Target, the bacterial toxin YoeB: MKIAFTELSWHDYLWFQQNDKKLLKRINLLIKAIARDPFDGIGKPEPLKANLSGYWSRRINSEHRLVYTIADRDLLIISCRFHYQR

Starting binder, a nanobody (VHH): EVQLVESGGGLVQPGGSLRLSCAASGFSILYRGMSWVRQAPGKGLEWIGTIDVAERTAYNPSLKSLVTISRDNSKNTLYLQMNSLRAEDTATYYCAAAKNFGIITDTDGLEYWGQGTTVTVSS

The site on the target combines a helix (E7, L8, H11), nonpolar strand residues (V67, I78) and loops spanning N51 to Y55 and Y84 to R86. The binder initially meets the helix with CDR1 and framework residue N73, target Y55 with CDR2, and the strands and both loops with CDR3.

Numbering is sequential along each chain rather than by an antibody scheme, and residues belong to the binder unless assigned to the target. All structures and binding changes described here are computed predictions, not experimental observations.

## Variant 1

D52->E with F101->I is predicted to diminish binding. In the starting design, the first baseline, D52 hydrogen-bonds to target Y55, while F101 nestles among target L52, Y55, V67, I78, S79 and Y84. A longer acid could misalign the bond, and isoleucine may fill the ring's space poorly, but the variant has no reliable pose to confirm either.

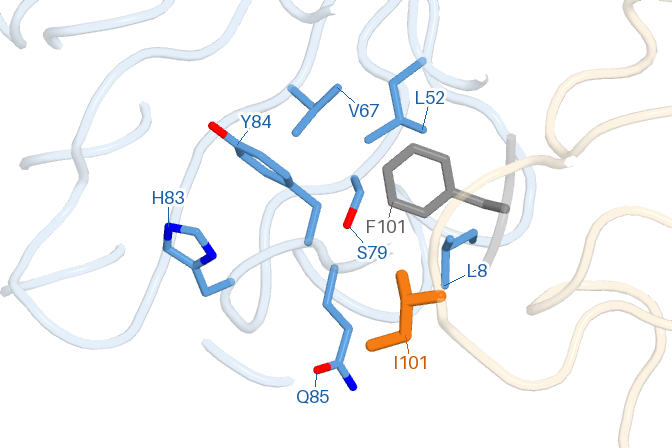
F101->I overlaid on the baseline pose, with the old side chain gray, the new one orange and target residues, including L52, V67 and Y84, blue. Only one of the repeated predictions is pictured each time, with dashes for its possible hydrogen bonds; a bond that most other predictions lack is treated as absent in the text.

## Variant 2

Y31->N and N100->P give a large predicted loss. Y31 in CDR1 rests against target L8, and N100 in CDR3 hydrogen-bonds to target N51 and the backbone of target Q85. The new contacts are uncertain, but asparagine offers less nonpolar surface, and proline removes the side-chain amide while constraining the loop.

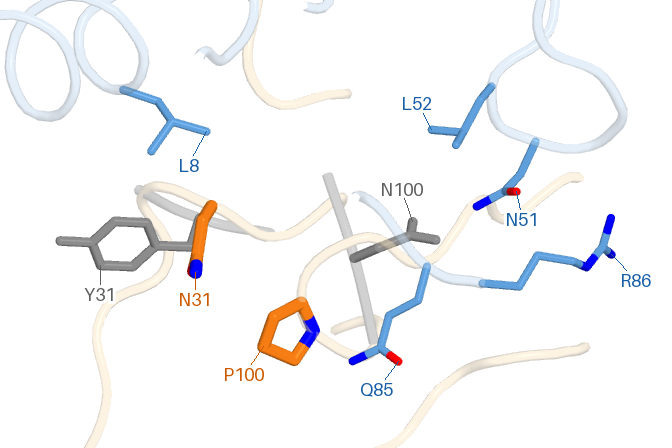
Y31->N and N100->P on the baseline pose, with target L8, N51 and Q85.

## Variant 3

With K99->W and N100->H, predicted affinity is lower. K99 has no persistent target contact, so tryptophan might act through the shape of CDR3, while histidine may not reproduce the hydrogen bonds of N100. The complex is too uncertain to tell.

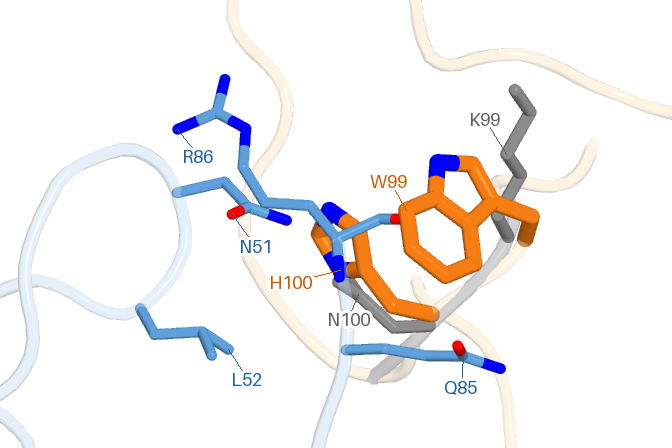
K99->W and N100->H on the baseline pose, near target N51 and Q85.

## Variant 4

I104->N is predicted to boost binding. Isoleucine at this CDR3 position simply lies against target N51, whereas asparagine hydrogen-bonds to it. Giving the target's amide a polar partner plausibly explains the gain, and this variant becomes the baseline.

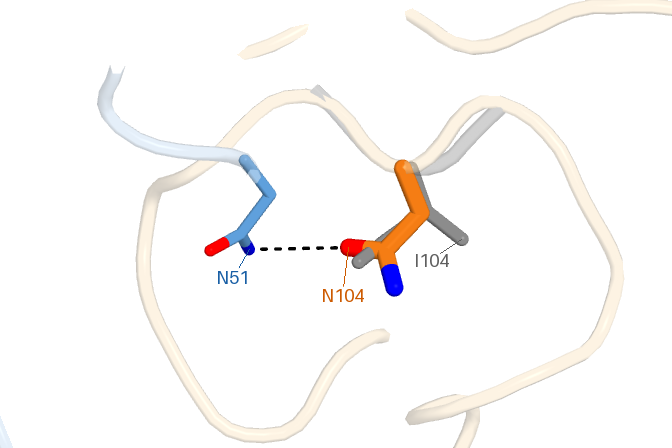
I104->N beside target N51.

## Variant 5

The modelled interface deteriorates sharply with L30->D, F101->W and G102->H. L30 touches target E7, L8 and H11, so aspartate would bring one negative charge near another. The other mutations enlarge the closely surrounded F101 and a glycine that grazes target N51 and L52. Repulsion and crowding are both plausible, though no dependable pose emerges.

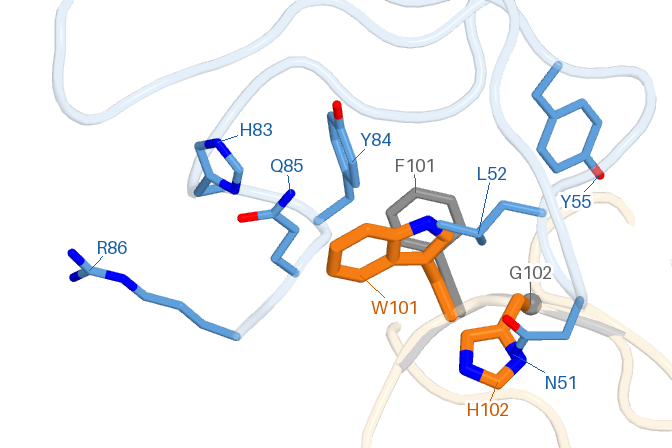
F101->W and G102->H on the baseline pose, with target N51, L52 and Y84.

## Variant 6

V53->S with F101->I makes a much poorer predicted binder, whose placement is unresolved. V53 in CDR2 normally leans on target L8, a hydrophobic contact that serine would serve poorly. Removing the F101 ring may weaken a second nonpolar patch at the same time.

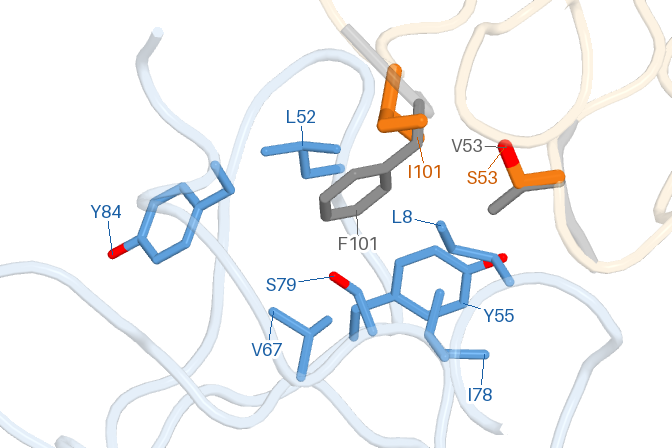
V53->S and F101->I on the baseline pose, with target L8, L52 and I78.

## Variant 7

A large predicted loss follows A54->H and I103->S. A54 in CDR2 only brushes target T6, Y55, L76 and I78, and histidine may not fit there. I103 bonds to target N51 backbone to backbone, which serine could also do, so that contact suggests no direct penalty. Neither new side chain can be placed reliably.

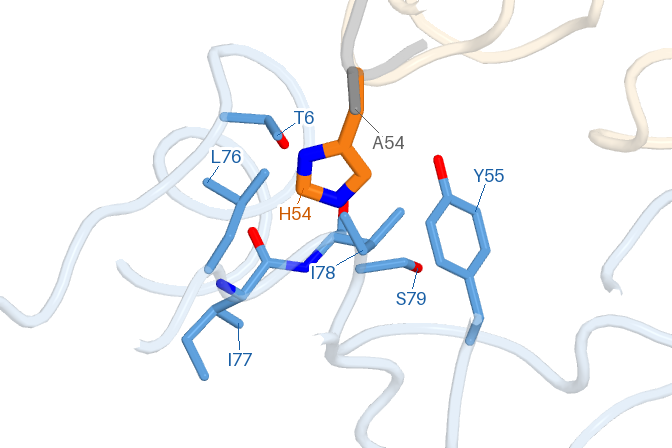
A54->H on the baseline pose, facing target T6, Y55, L76 and I78.

## Variant 8

Y31->F and A54->F are predicted to diminish binding greatly. In this baseline, Y31 touches target L8 and also hydrogen-bonds to target H11. Phenylalanine removes its hydroxyl, and the second mutation puts a bulky ring in place of a methyl group. Either could matter, and the resulting geometry is uncertain.

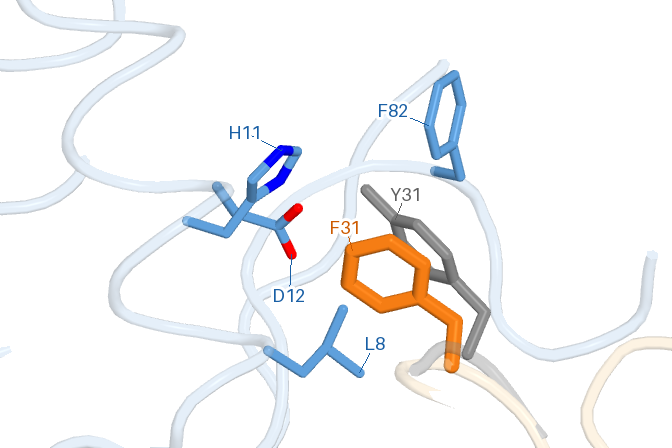
Y31->F on the baseline pose, beside target L8 and H11.

## Variant 9

R32->K, I103->L and N104->P together yield a predicted gain. Neither residue at position 32 engages the target steadily, and L103 keeps the backbone bond to target N51. P104 lies against that same asparagine, which loses its hydrogen bonds to both positions 104 and 100. Meanwhile F101 gains contact with target L8.

A subtly reshaped CDR3 may compensate for the lost bonds, but the contacts do not fully explain the result. All three mutations enter the baseline.

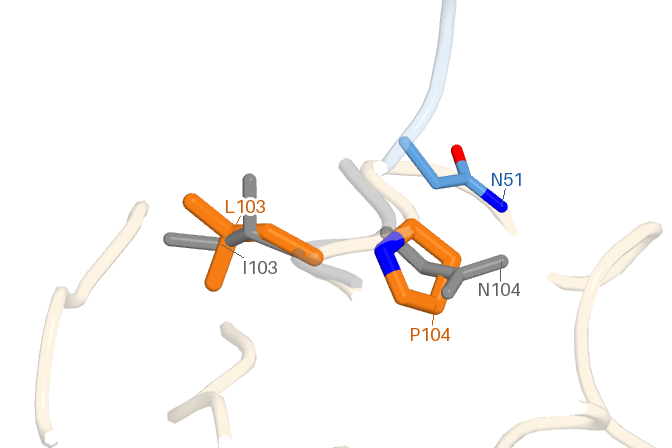
I103->L and N104->P next to target N51.

## Variant 10

Predicted affinity is far lower with R56->W and L103->S. R56 in CDR2 lies along target Y55 and hydrogen-bonds both to it and to the backbone of target S53. Tryptophan is unlikely to match arginine's reach and multiple donors, although the pose is unresolved and serine may contribute.

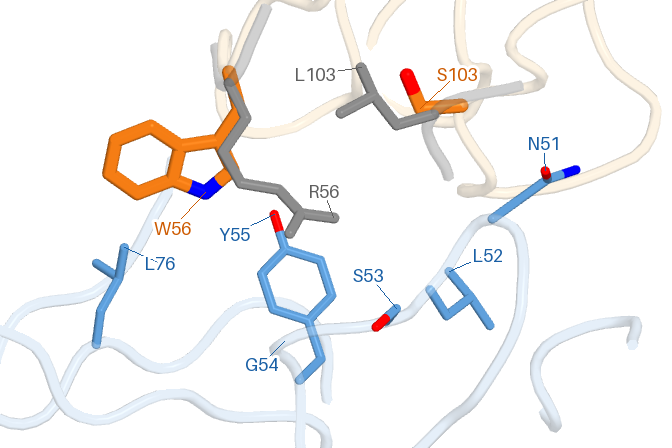
R56->W and L103->S on the baseline pose, with target N51, S53 and Y55.

## Variant 11

A54->L alone causes a large predicted loss. Alanine makes only glancing contact with target T6, Y55 and I78, and the leucine variant cannot be positioned with confidence. Together with the histidine and phenylalanine variants, this suggests a gap too tight for a large side chain. Light contact need not mean spare room.

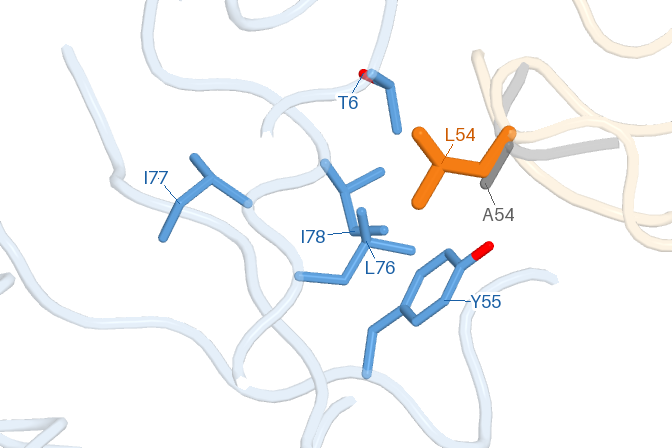
A54->L on the baseline pose, facing target T6, Y55 and I78.

## Variant 12

N100->S and P104->Q leave predicted binding essentially unchanged. Position 100 trades its packing and hydrogen bond with target Q85 for a bond to target N51. Q104 only skims that asparagine, where proline sat against it, and F101 loses target L8. The new bond may offset these losses, and the baseline is retained.

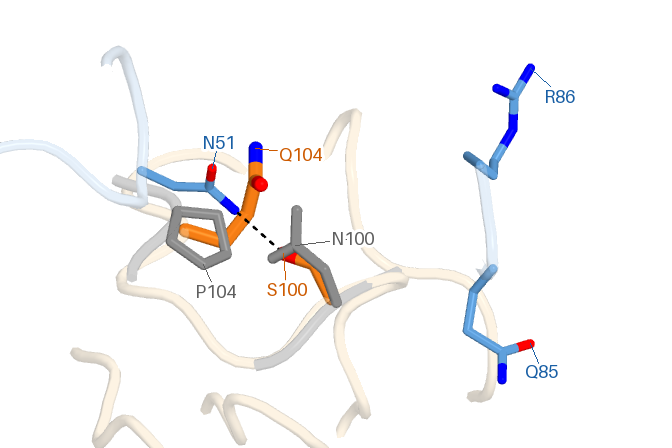
N100->S and P104->Q with target N51, Q85 and R86.

## Variant 13

F101->I, G102->D and L103->V produce a far poorer predicted binder. They remove the ring that touches target L8, L52, V67, I78, S79 and Y84, add a charge close to target N51 and L52, and put a β-branched residue at the backbone bond. Without a trustworthy pose, their effects cannot be separated.

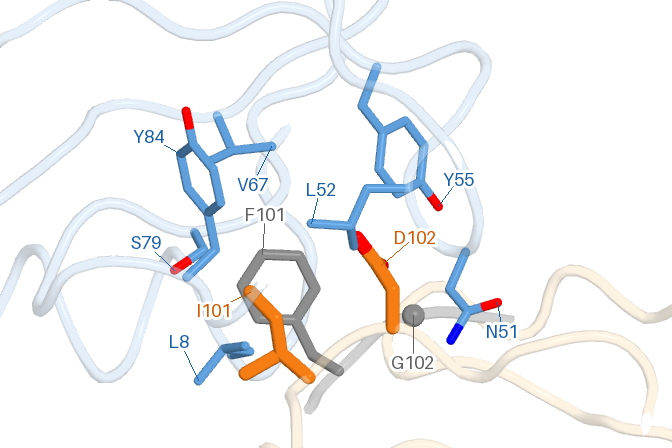
F101->I and G102->D on the baseline pose, with target N51, L52, V67 and Y84.

## Variant 14

With V53->F and R56->L, the modelled interface deteriorates severely. Phenylalanine may be too large for valine's place against target L8, and a leucine side chain cannot make arginine's hydrogen bonds to target S53 and Y55. Both explanations rest on the old contacts, as the new ones are undetermined.

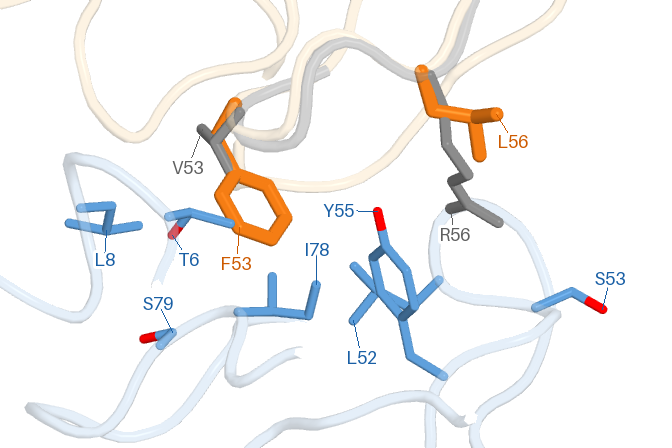
V53->F and R56->L on the baseline pose, with target L8, S53 and Y55.

## Variant 15

Y31->I by itself is predicted to diminish binding strongly. Tyrosine covers target L8 in the baseline, whereas the variant has no well-defined arrangement. Hydrophobicity alone therefore seems insufficient, perhaps because a short, branched side chain cannot reach across the target helix.

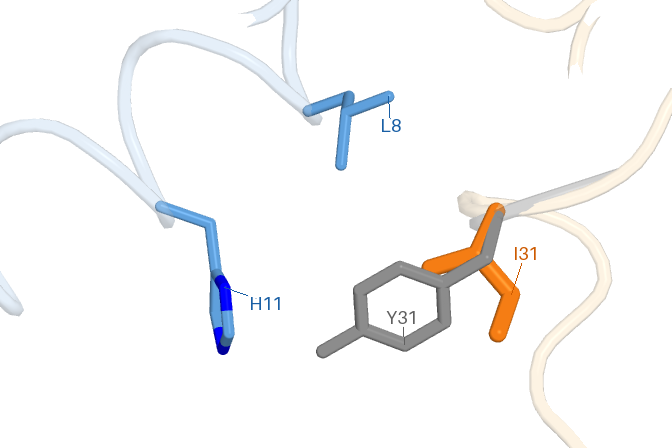
Y31->I on the baseline pose, beside target L8 and H11.

## Variant 16

F101->W brings a large predicted loss. Tryptophan keeps contact with target L52, V67 and I78 but gives up target L8, S79 and Y84. N100 regains its bond to target N51, which does not make up the difference. The larger ring apparently fits this hydrophobic pocket less well.

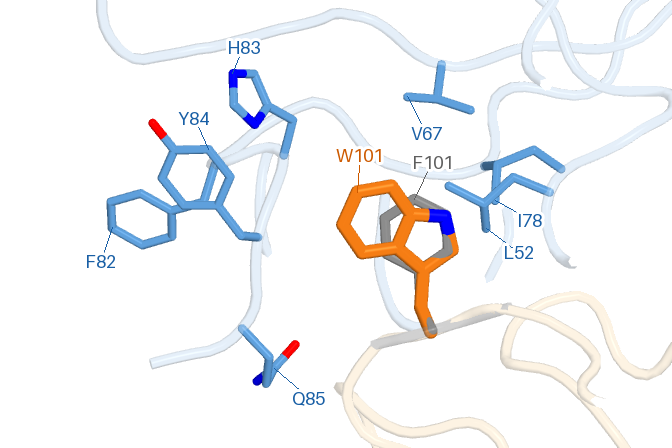
F101->W among target L52, V67, I78 and Y84.

## Variant 17

The modelled interface improves with L30->I and P104->N. I30 touches target E7 but no longer target L8 or H11. N104 replaces proline's packing with a hydrogen bond to target N51, and N100 bonds to that residue too. An unfavorable approach between binder E55 and target E7 also disappears.

Better polar pairing and less repulsion could both help, so neither mutation takes sole credit. Both are carried into the baseline.

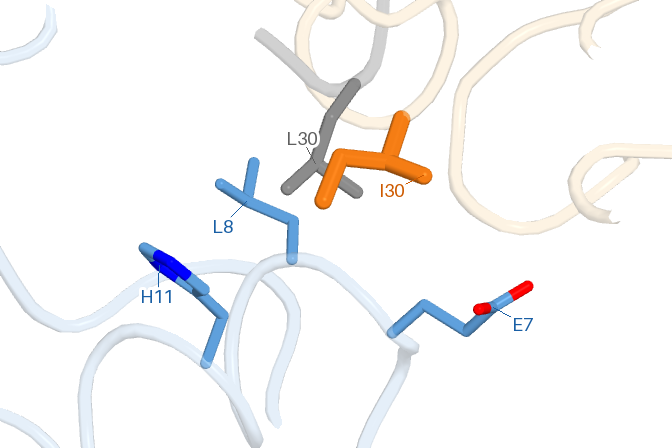
L30->I beside target E7, L8 and H11.

## Variant 18

Predicted affinity is about the same with Y31->R and F101->L. Arginine preserves tyrosine's contact with target L8 and bond to target H11, and adds a salt bridge to target D12, though it approaches the like-charged target R81. L101 retains target L52, Y55 and I78 but loses target L8, V67, S79 and Y84, while I30 picks up target L8. Gains on the helix may balance a less filled pocket, and neither mutation is kept.

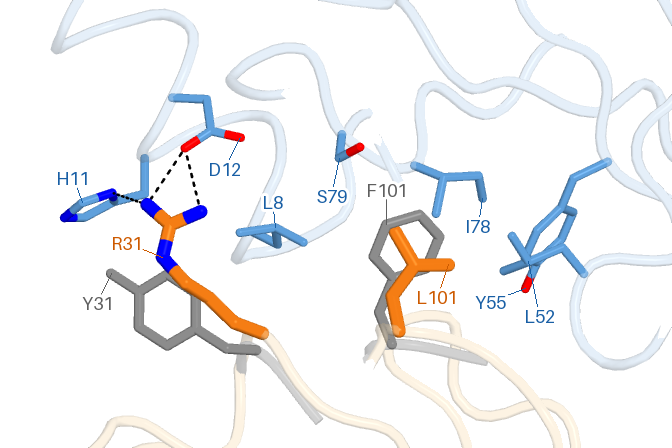
Y31->R and F101->L with target L8, H11, D12, L52, Y55 and I78.

## Overall ranking

The best design is variant 17, a far better predicted binder than the start, with a confidently modelled interface. Its net mutations are L30->I, R32->K, I103->L and I104->N.

Its sequence: EVQLVESGGGLVQPGGSLRLSCAASGFSIIYKGMSWVRQAPGKGLEWIGTIDVAERTAYNPSLKSLVTISRDNSKNTLYLQMNSLRAEDTATYYCAAAKNFGLNTDTDGLEYWGQGTTVTVSS

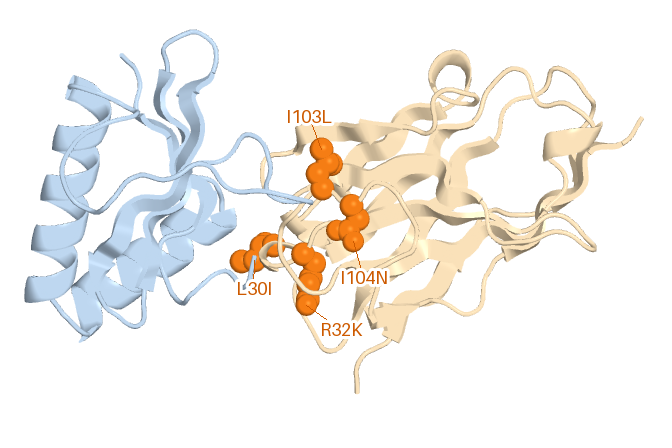
The final complex, with the target pale blue, the binder pale orange and side chains that differ from the start as orange spheres.

## What the predictions favor

At the center of the interface, the predictions favor phenylalanine at binder position 101, filling the pocket around target L52, V67, I78 and Y84. Leucine breaks even there in combination with R31. Position 31 appears to need a long side chain that covers target L8 and can bond to target H11, as tyrosine and arginine do.

In CDR2, the favored arrangement has D52 and R56 bonding to target Y55, valine at 53 and a small residue at 54, although only position 54 is tested alone. Around target N51, the best design combines asparagines at 100 and 104 with the backbone bond from 103. Position 104 is comparatively tolerant, accepting proline or glutamine alongside other mutations.

The clearest things to avoid are bulk at 54, isoleucine at 31 and tryptophan at 101. On the weaker evidence of combined mutations, the predictions also disfavor isoleucine at 101, serine at 103 and hydrophobic replacements for R56.